User: The bacterial flagellar secretion chaperone FliS presents a helical surface where greasy side chains lie among acidic and polar ones. How can an antibody cover the former while satisfying the latter?

Target: MGARTSAAAYQQNAFQTASPGELTLMLYNGCLKFIRLSVNAVEKNDYEAKNINVTKAQKIIRELMVTLRVENETTQQMLQLYDFAYDALVRANINNDVNALEEAASIITDFRDTWKEVIMIDRKQRHGSGVNR

Starting Fv: VH: QVQLVQSGAEVKKPGASVKVSCKASGYTFTSHGMNWVRQAPRQGLEWMGMIIPLAGLTRYAQKFKDRVTMTRDTSTSTVYMELSSLRSEDTAVYYCARSTRILAVSSKMAYWGQGTLVTVSS VL: DIVMTQTPLSLSVTPGQPASISCRSSESLVSFFNLSYLYWYLHKPGQPPQLLIYLVSIRYSGVPDRFSGSGSGTDFTLKISRVEAEDVGVYYCMQTRSDDLTFGGGTKVEIK

Modelled complex:
Amino acid sequence: MGARTSAAAYQQNAFQTASPGELTLMLYNGCLKFIRLSVNAVEKNDYEAKNINVTKAQKIIRELMVTLRVENETTQQMLQLYDFAYDALVRANINNDVNALEEAASIITDFRDTWKEVIMIDRKQRHGSGVNR
Amino acid sequence: QVQLVQSGAEVKKPGASVKVSCKASGYTFTSHGMNWVRQAPRQGLEWMGMIIPLAGLTRYAQKFKDRVTMTRDTSTSTVYMELSSLRSEDTAVYYCARSTRILAVSSKMAYWGQGTLVTVSS
Amino acid sequence: DIVMTQTPLSLSVTPGQPASISCRSSESLVSFFNLSYLYWYLHKPGQPPQLLIYLVSIRYSGVPDRFSGSGSGTDFTLKISRVEAEDVGVYYCMQTRSDDLTFGGGTKVEIK
């Protein structure tokens, strides 16, 4: 099983009824959830839970990086920022570093908020009066 | 209240370099991209590039790529734009402008510095 | 790079009358989520530029509803339904779809 097969199956099976933009938002929100749980785990000295949740956040970022089509400066910039966030999670896991968790979270939050705005605009335009968003 | 305060006016000779600073306050410095835009006398606005302060990543307009360097100092919440090999056509007002997001594609440049006049003359 | 062409170069408008500014791009500005990445700025005398409209038609916070944007793909329009004295300045369209962010050449709006 190649990485393409696993990533494609996961995204298709988990989010088949969502638009491509909604699927991306679900990945960002999932990543942020695991980062939040990691912060909580570090604060409670629960290093096993911290490792589990950091690893889950890293897996989501890895899948975002693998599936990104890098074709221009914007997508290259996105790849570089994903790589920065992944490295921050590595540092956080090794050092139990909440500040490094927050660095990763700030990048993923920015991506989520960027696409949330444009997805809501697109949805409103396709449905007119904003029915059933 | 977001503020961007730029360094003062400069007079330079052709061939020199200039470094303009932009000190940010009123927000989390590392959560937003910073652009540089200039306007020569009787000309329009021209984007020069941007920096993402958190990661130190830069993106330069093709026209300036070989002459411009953008840096930041997160401890002072300051970005810098340095333009080398100055020519008379580089005489302009230089603005820093903060986007509402990190990514350039979503650059809503809503907050601008006061501008810095750089004059290049022999 | 995407060249942004604005017309007219200047407008002289009687207060209270409408104004219309055209912006045309050399390539489609359509990108992520099938939206056009087109923005409008106003540069008033003695002030830094200010954002008016983003993503073709969305007014930035605090921008009066007499400003409206429309268009898609390569052809875009900014309309001012009733020009007021405070609207004097140079209007720029800008795109973020390409590697370089580029502005149009500007349209000067003056009061007669």

Reply: Comparing variants offers clues, though all structures and outcomes here are computed predictions without experimental confirmation. Numbering is sequential along each chain, and binder residues are marked heavy or light.

User: Heavy Leu54Ala with light Asp99Glu: tighter, looser or the same?

Reply: Far looser, as predicted. Heavy Leu54 in CDR-H2 rests against target Phe84, Glu103 and Ile107, while light Asp99 hydrogen-bonds to target Glu73's backbone. The variant has no reliable pose. Alanine may leave the hydrophobic patch uncovered, but neither mutation is isolated.

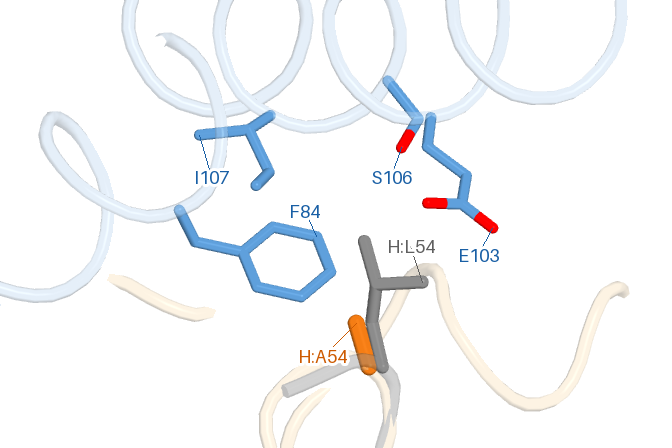
Heavy Leu54Ala is overlaid on the earlier pose, old side chain gray and new orange, with target Phe84, Glu103 and Ile107 in blue. Dashes in these pictures mark polar contacts in a single prediction; the text follows the consensus of the predictions, so the two can differ.

User: What would you expect from heavy Ile52Phe?

Reply: Expect weaker binding. Isoleucine touches target Gln77 and Leu81; phenylalanine keeps only Leu81, and light Phe32 loses target Thr74. The ring probably fits this space poorly.

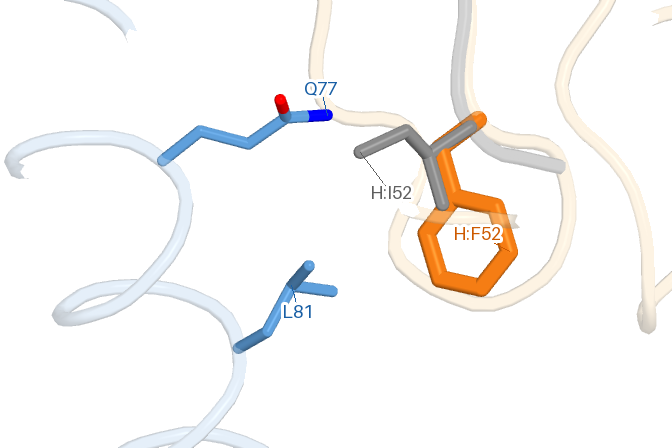
Heavy Ile52Phe appears beside target Gln77 and Leu81.

User: I need something at least as good as the working design. Does heavy Ile52Lys with heavy Arg101Asn qualify?

Reply: No, it is predicted to fall far short, with no dependable placement. Lysine would bring charge beside target Leu81, and asparagine may lack the reach that lays heavy Arg101 along target Asp110, Asp113 and Thr114.

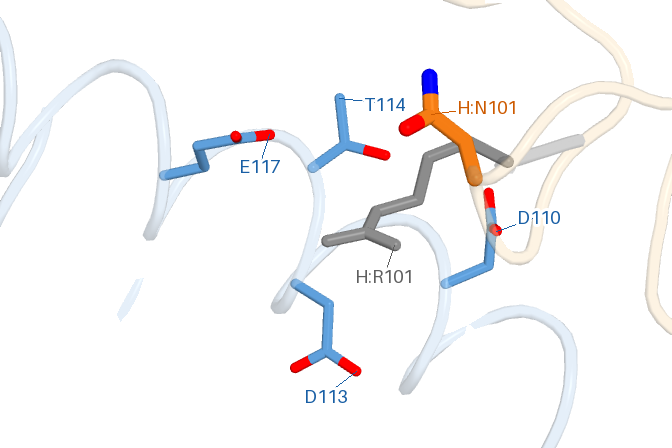
Heavy Arg101Asn is overlaid on the earlier pose near target Asp110, Asp113 and Thr114.

User: Your verdict on heavy Leu57Ile with light Ile58Thr?

Reply: Tighter in the prediction, so both enter the working design. Heavy 57 still meets target Gln80 and Leu81. Light 58 in CDR-L2 nearly releases target Ile121, which light Tyr54 picks up, and light Leu55 gains a backbone hydrogen bond to target Gln125. Heavy Leu103 trades target Met78 for Thr114. The benefit may lie in this resettling of neighbours.

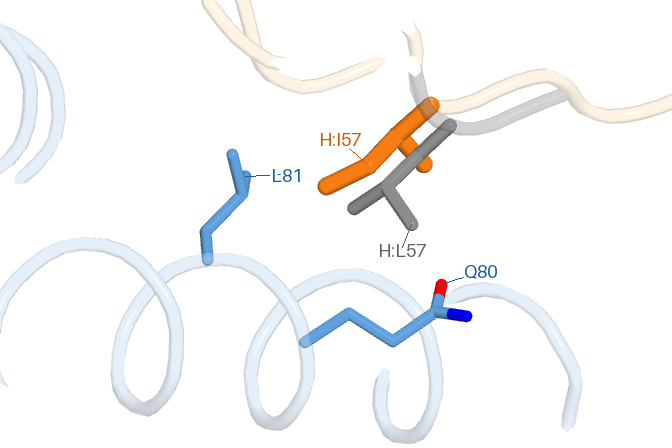
Heavy Leu57Ile appears with target Gln80 and Leu81.

User: What should happen with heavy Val105Gly and light Leu35Thr?

Reply: Expect much weaker binding. Heavy Val105 touches target Thr74, and light Leu35 covers target Val118, Ile121 and Asp122. No trustworthy pose emerges. Both mutations remove nonpolar surface, and glycine may also loosen CDR-H3.

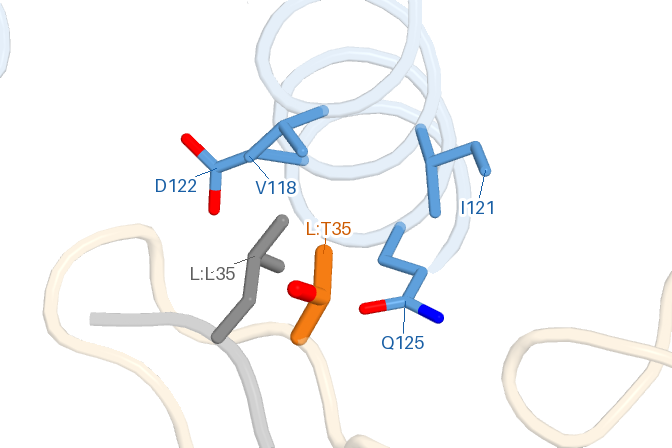
Light Leu35Thr is shown with target Val118, Ile121 and Asp122.

User: Does heavy Ala55Pro with light Thr58Ile keep up with the working design?

Reply: No, its predicted binding falls short. Proline retains alanine's contact with target Phe84, and light 58 regains target Ile121. However, heavy Ile52 loses target Gln77 and heavy Leu54 loses target Ile107. Proline may distort CDR-H2, though the light reversion could also contribute.

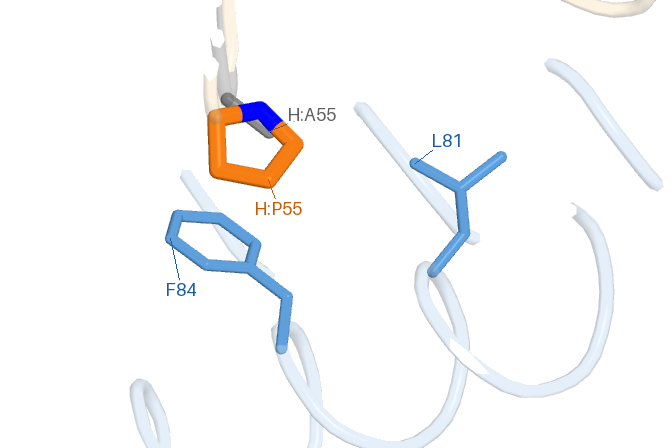
Heavy Ala55Pro appears beside target Leu81 and Phe84.

User: Heavy Val105Tyr: tighter, looser or the same?

Reply: About the same, as modelled, so valine stays. Either residue touches target Thr74. Light Phe33 gains target Asp122, while heavy Arg101 loses target Asp110 and heavy Ala104 loses its backbone hydrogen bond to target Gln77. The position seems to tolerate bulk.

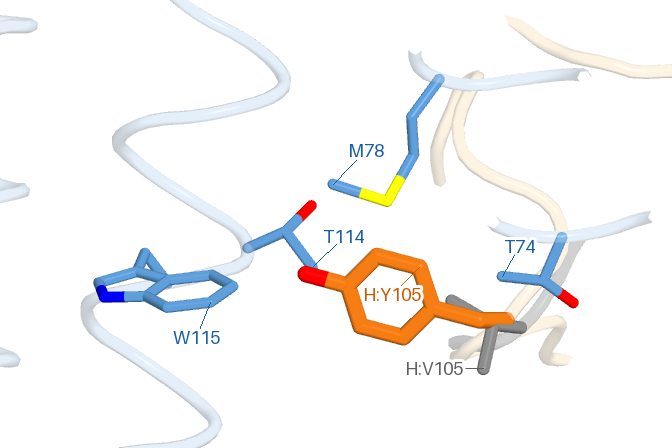
Heavy Val105Tyr is shown with target Thr74, Met78 and Trp115.

User: What would heavy Arg59Tyr with heavy Leu103Gly do?

Reply: Expect far weaker binding. Heavy Arg59 lies against target Glu73 and hydrogen-bonds to Thr74, while heavy Leu103 sits on target Phe111 and Thr114. The variant cannot be placed reliably. Glycine plausibly leaves a cavity, and tyrosine removes positive charge beside an acid.

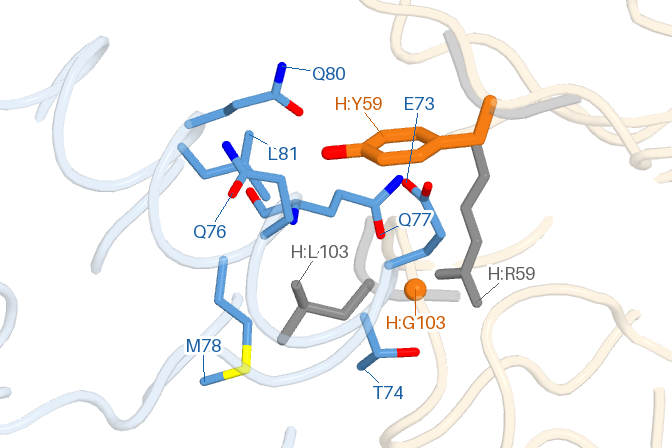
Heavy Leu103Gly and Arg59Tyr are overlaid on the earlier pose near target Glu73, Thr74, Gln77 and Met78.

User: Does heavy Leu54Asn with light Leu55Phe clear the bar?

Reply: No, it is predicted to miss widely. Asparagine only grazes target Phe84 and Ile107, which leucine covers. Light Phe55 keeps target Ile121 and the Gln125 bond and adds Val118. Lost hydrophobic packing at heavy 54 therefore seems the likelier cause, although it is not isolated.

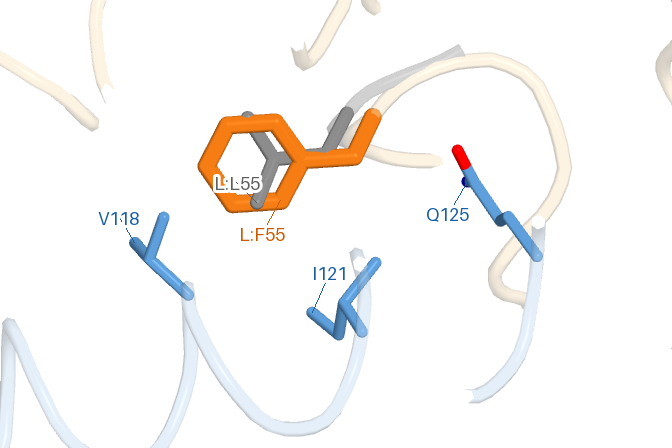
Light Leu55Phe appears with target Val118, Ile121 and Gln125.

User: Your verdict on heavy Arg59Thr?

Reply: Looser, by prediction. Threonine gives up target Glu73 and the Thr74 hydrogen bond, merely brushing Gln77. Light Asp99 also loses its bond to target Glu73's backbone. Threonine is probably too short to reach this polar edge.

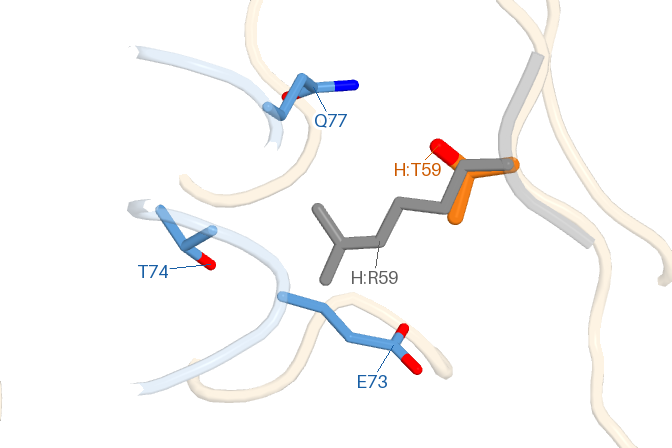
Heavy Arg59Thr is shown with target Glu73, Thr74 and Gln77.

User: What do you expect from heavy Leu54Asn with heavy Val105Pro?

Reply: Expect much weaker binding. Without a credible pose, the new contacts are unknown. Asparagine again replaces the leucine covering target Phe84 and Ile107, and proline could strain CDR-H3 near target Thr74.

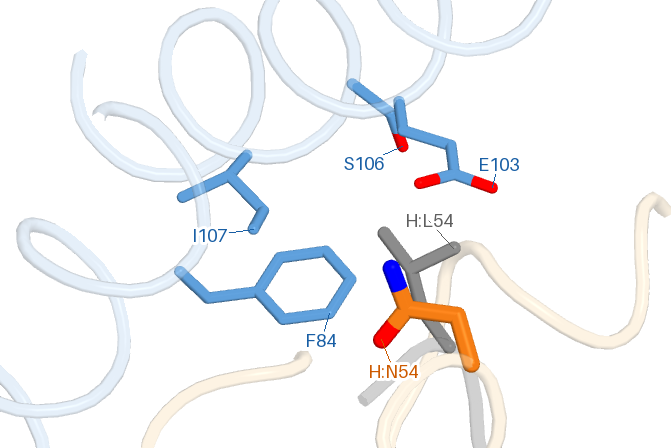
Heavy Leu54Asn is overlaid on the earlier pose near target Phe84 and Ile107.

User: Is heavy Val105Ile with heavy Ser106Ala at least as good as the working design?

Reply: Yes, it is predicted to surpass it, and both carry forward. Heavy 105 keeps target Thr74, while heavy 106 now skims target Val118 as well as Thr114. Heavy Ala104 loses its bond to target Gln77. Extra nonpolar surface may help, but these contacts do not clearly explain the gain.

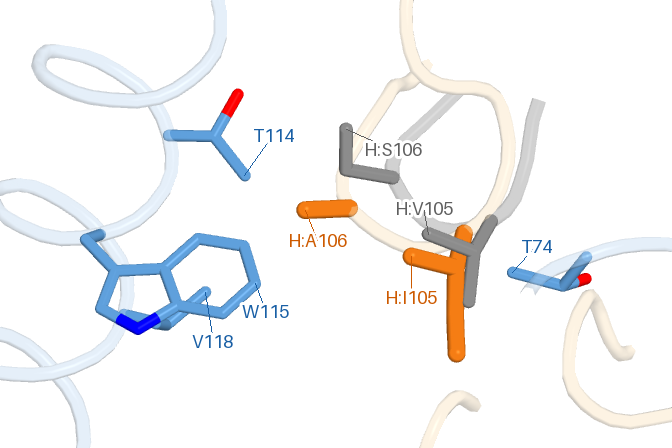
Heavy Val105Ile and Ser106Ala appear with target Thr74, Thr114, Trp115 and Val118.

User: Heavy Arg59Lys with light Asn34Gly: tighter or looser?

Reply: Far looser, as computed. In the working design, heavy Arg59 hydrogen-bonds to target Thr74 and Gln77. Lysine keeps only the target Glu73 contact, suggesting charge alone is insufficient. Neither residue at light 34 holds a steady target contact, but glycine could unsettle CDR-L1.

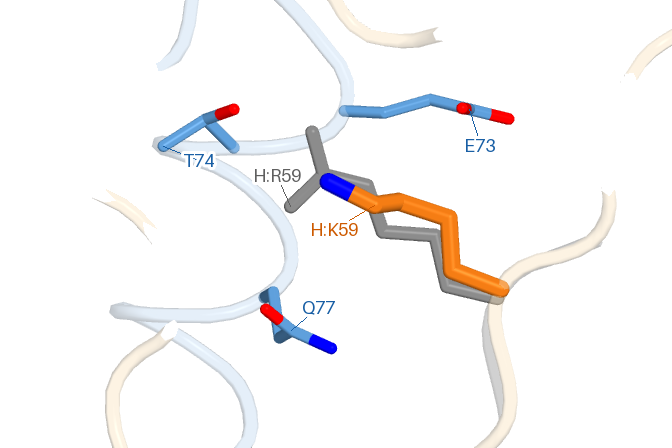
Heavy Arg59Lys appears beside target Glu73, Thr74 and Gln77.

User: What would you expect from light Ser31Tyr?

Reply: Expect stronger binding; it joins the working design. Serine has no lasting target contact, whereas tyrosine hydrogen-bonds to target Glu71 and Asn72. Its length apparently carries a hydroxyl from CDR-L1 out to that target loop.

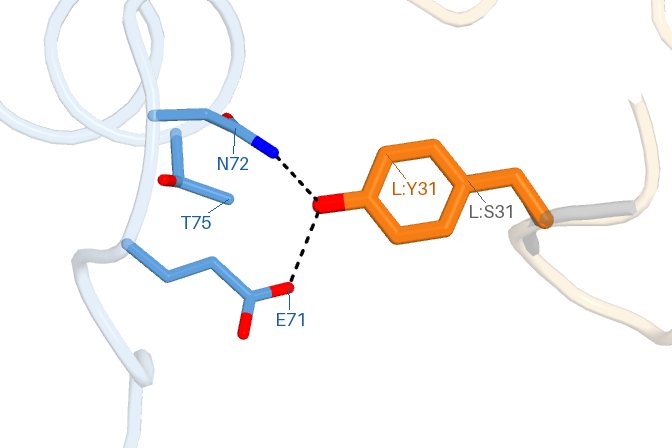
Light Ser31Tyr is shown with target Glu71, Asn72 and Thr75.

User: Does heavy Ile57Leu with heavy Ile105Leu clear the bar?

Reply: Yes, predicted binding roughly matches, and the working design stays. Heavy 57 keeps target Gln80 and Leu81, and heavy 105 keeps target Thr74 and Trp115. Added light-chain contacts with target Thr74, Thr75 and Ile121 bring no evident benefit. Either isomer seems to fit.

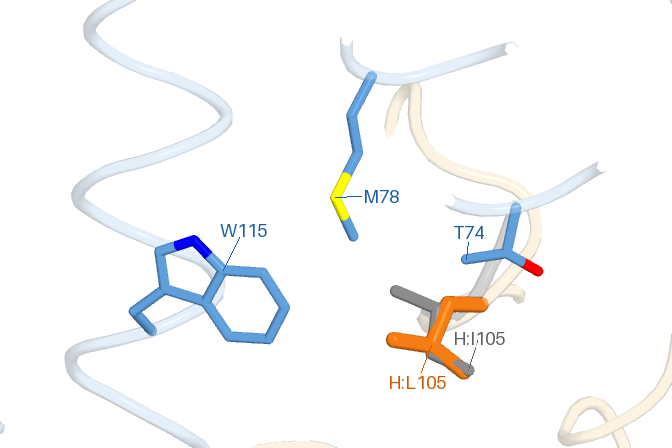
Heavy Ile105Leu appears with target Thr74, Met78 and Trp115.

User: Which design ranks highest overall?

Reply: The one carrying heavy Leu57Ile, Val105Ile and Ser106Ala with light Ser31Tyr and Ile58Thr. It has a confidently modelled interface and is predicted to bind far better than the start.

Sequence: VH: QVQLVQSGAEVKKPGASVKVSCKASGYTFTSHGMNWVRQAPRQGLEWMGMIIPLAGITRYAQKFKDRVTMTRDTSTSTVYMELSSLRSEDTAVYYCARSTRILAIASKMAYWGQGTLVTVSS VL: DIVMTQTPLSLSVTPGQPASISCRSSESLVYFFNLSYLYWYLHKPGQPPQLLIYLVSTRYSGVPDRFSGSGSGTDFTLKISRVEAEDVGVYYCMQTRSDDLTFGGGTKVEIK

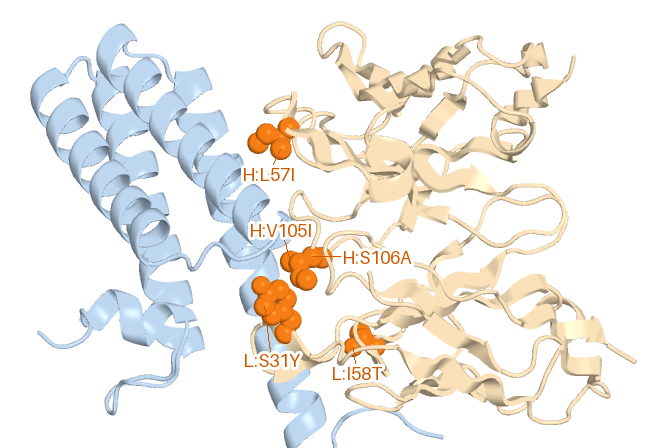
The final complex shows the target in pale blue and the binder in pale orange, with side chains that differ from the start as orange spheres.

User: So what does this target want?

Reply: The predictions favor hydrophobic cover for its helices: heavy Ile52 and a leucine or isoleucine at heavy 57 on target Leu81, heavy Leu54 on target Phe84 and Ile107, and heavy Leu103 on target Phe111. Heavy 105 suits a substantial nonpolar side chain, while light Phe32, Phe33 and Leu35 cover the stretch from target Trp115 to Ile121.

At the rim they favor long hydrogen-bonding side chains, especially heavy Arg59 and light Tyr31, with heavy Arg101 and Lys108 pairing with target Glu117. They disfavor phenylalanine at heavy 52 and a short residue at heavy 59. Less certainly, since the evidence comes from paired mutations, they also disfavor small or polar replacements for the packing leucines, and new glycines or prolines in the contact loops.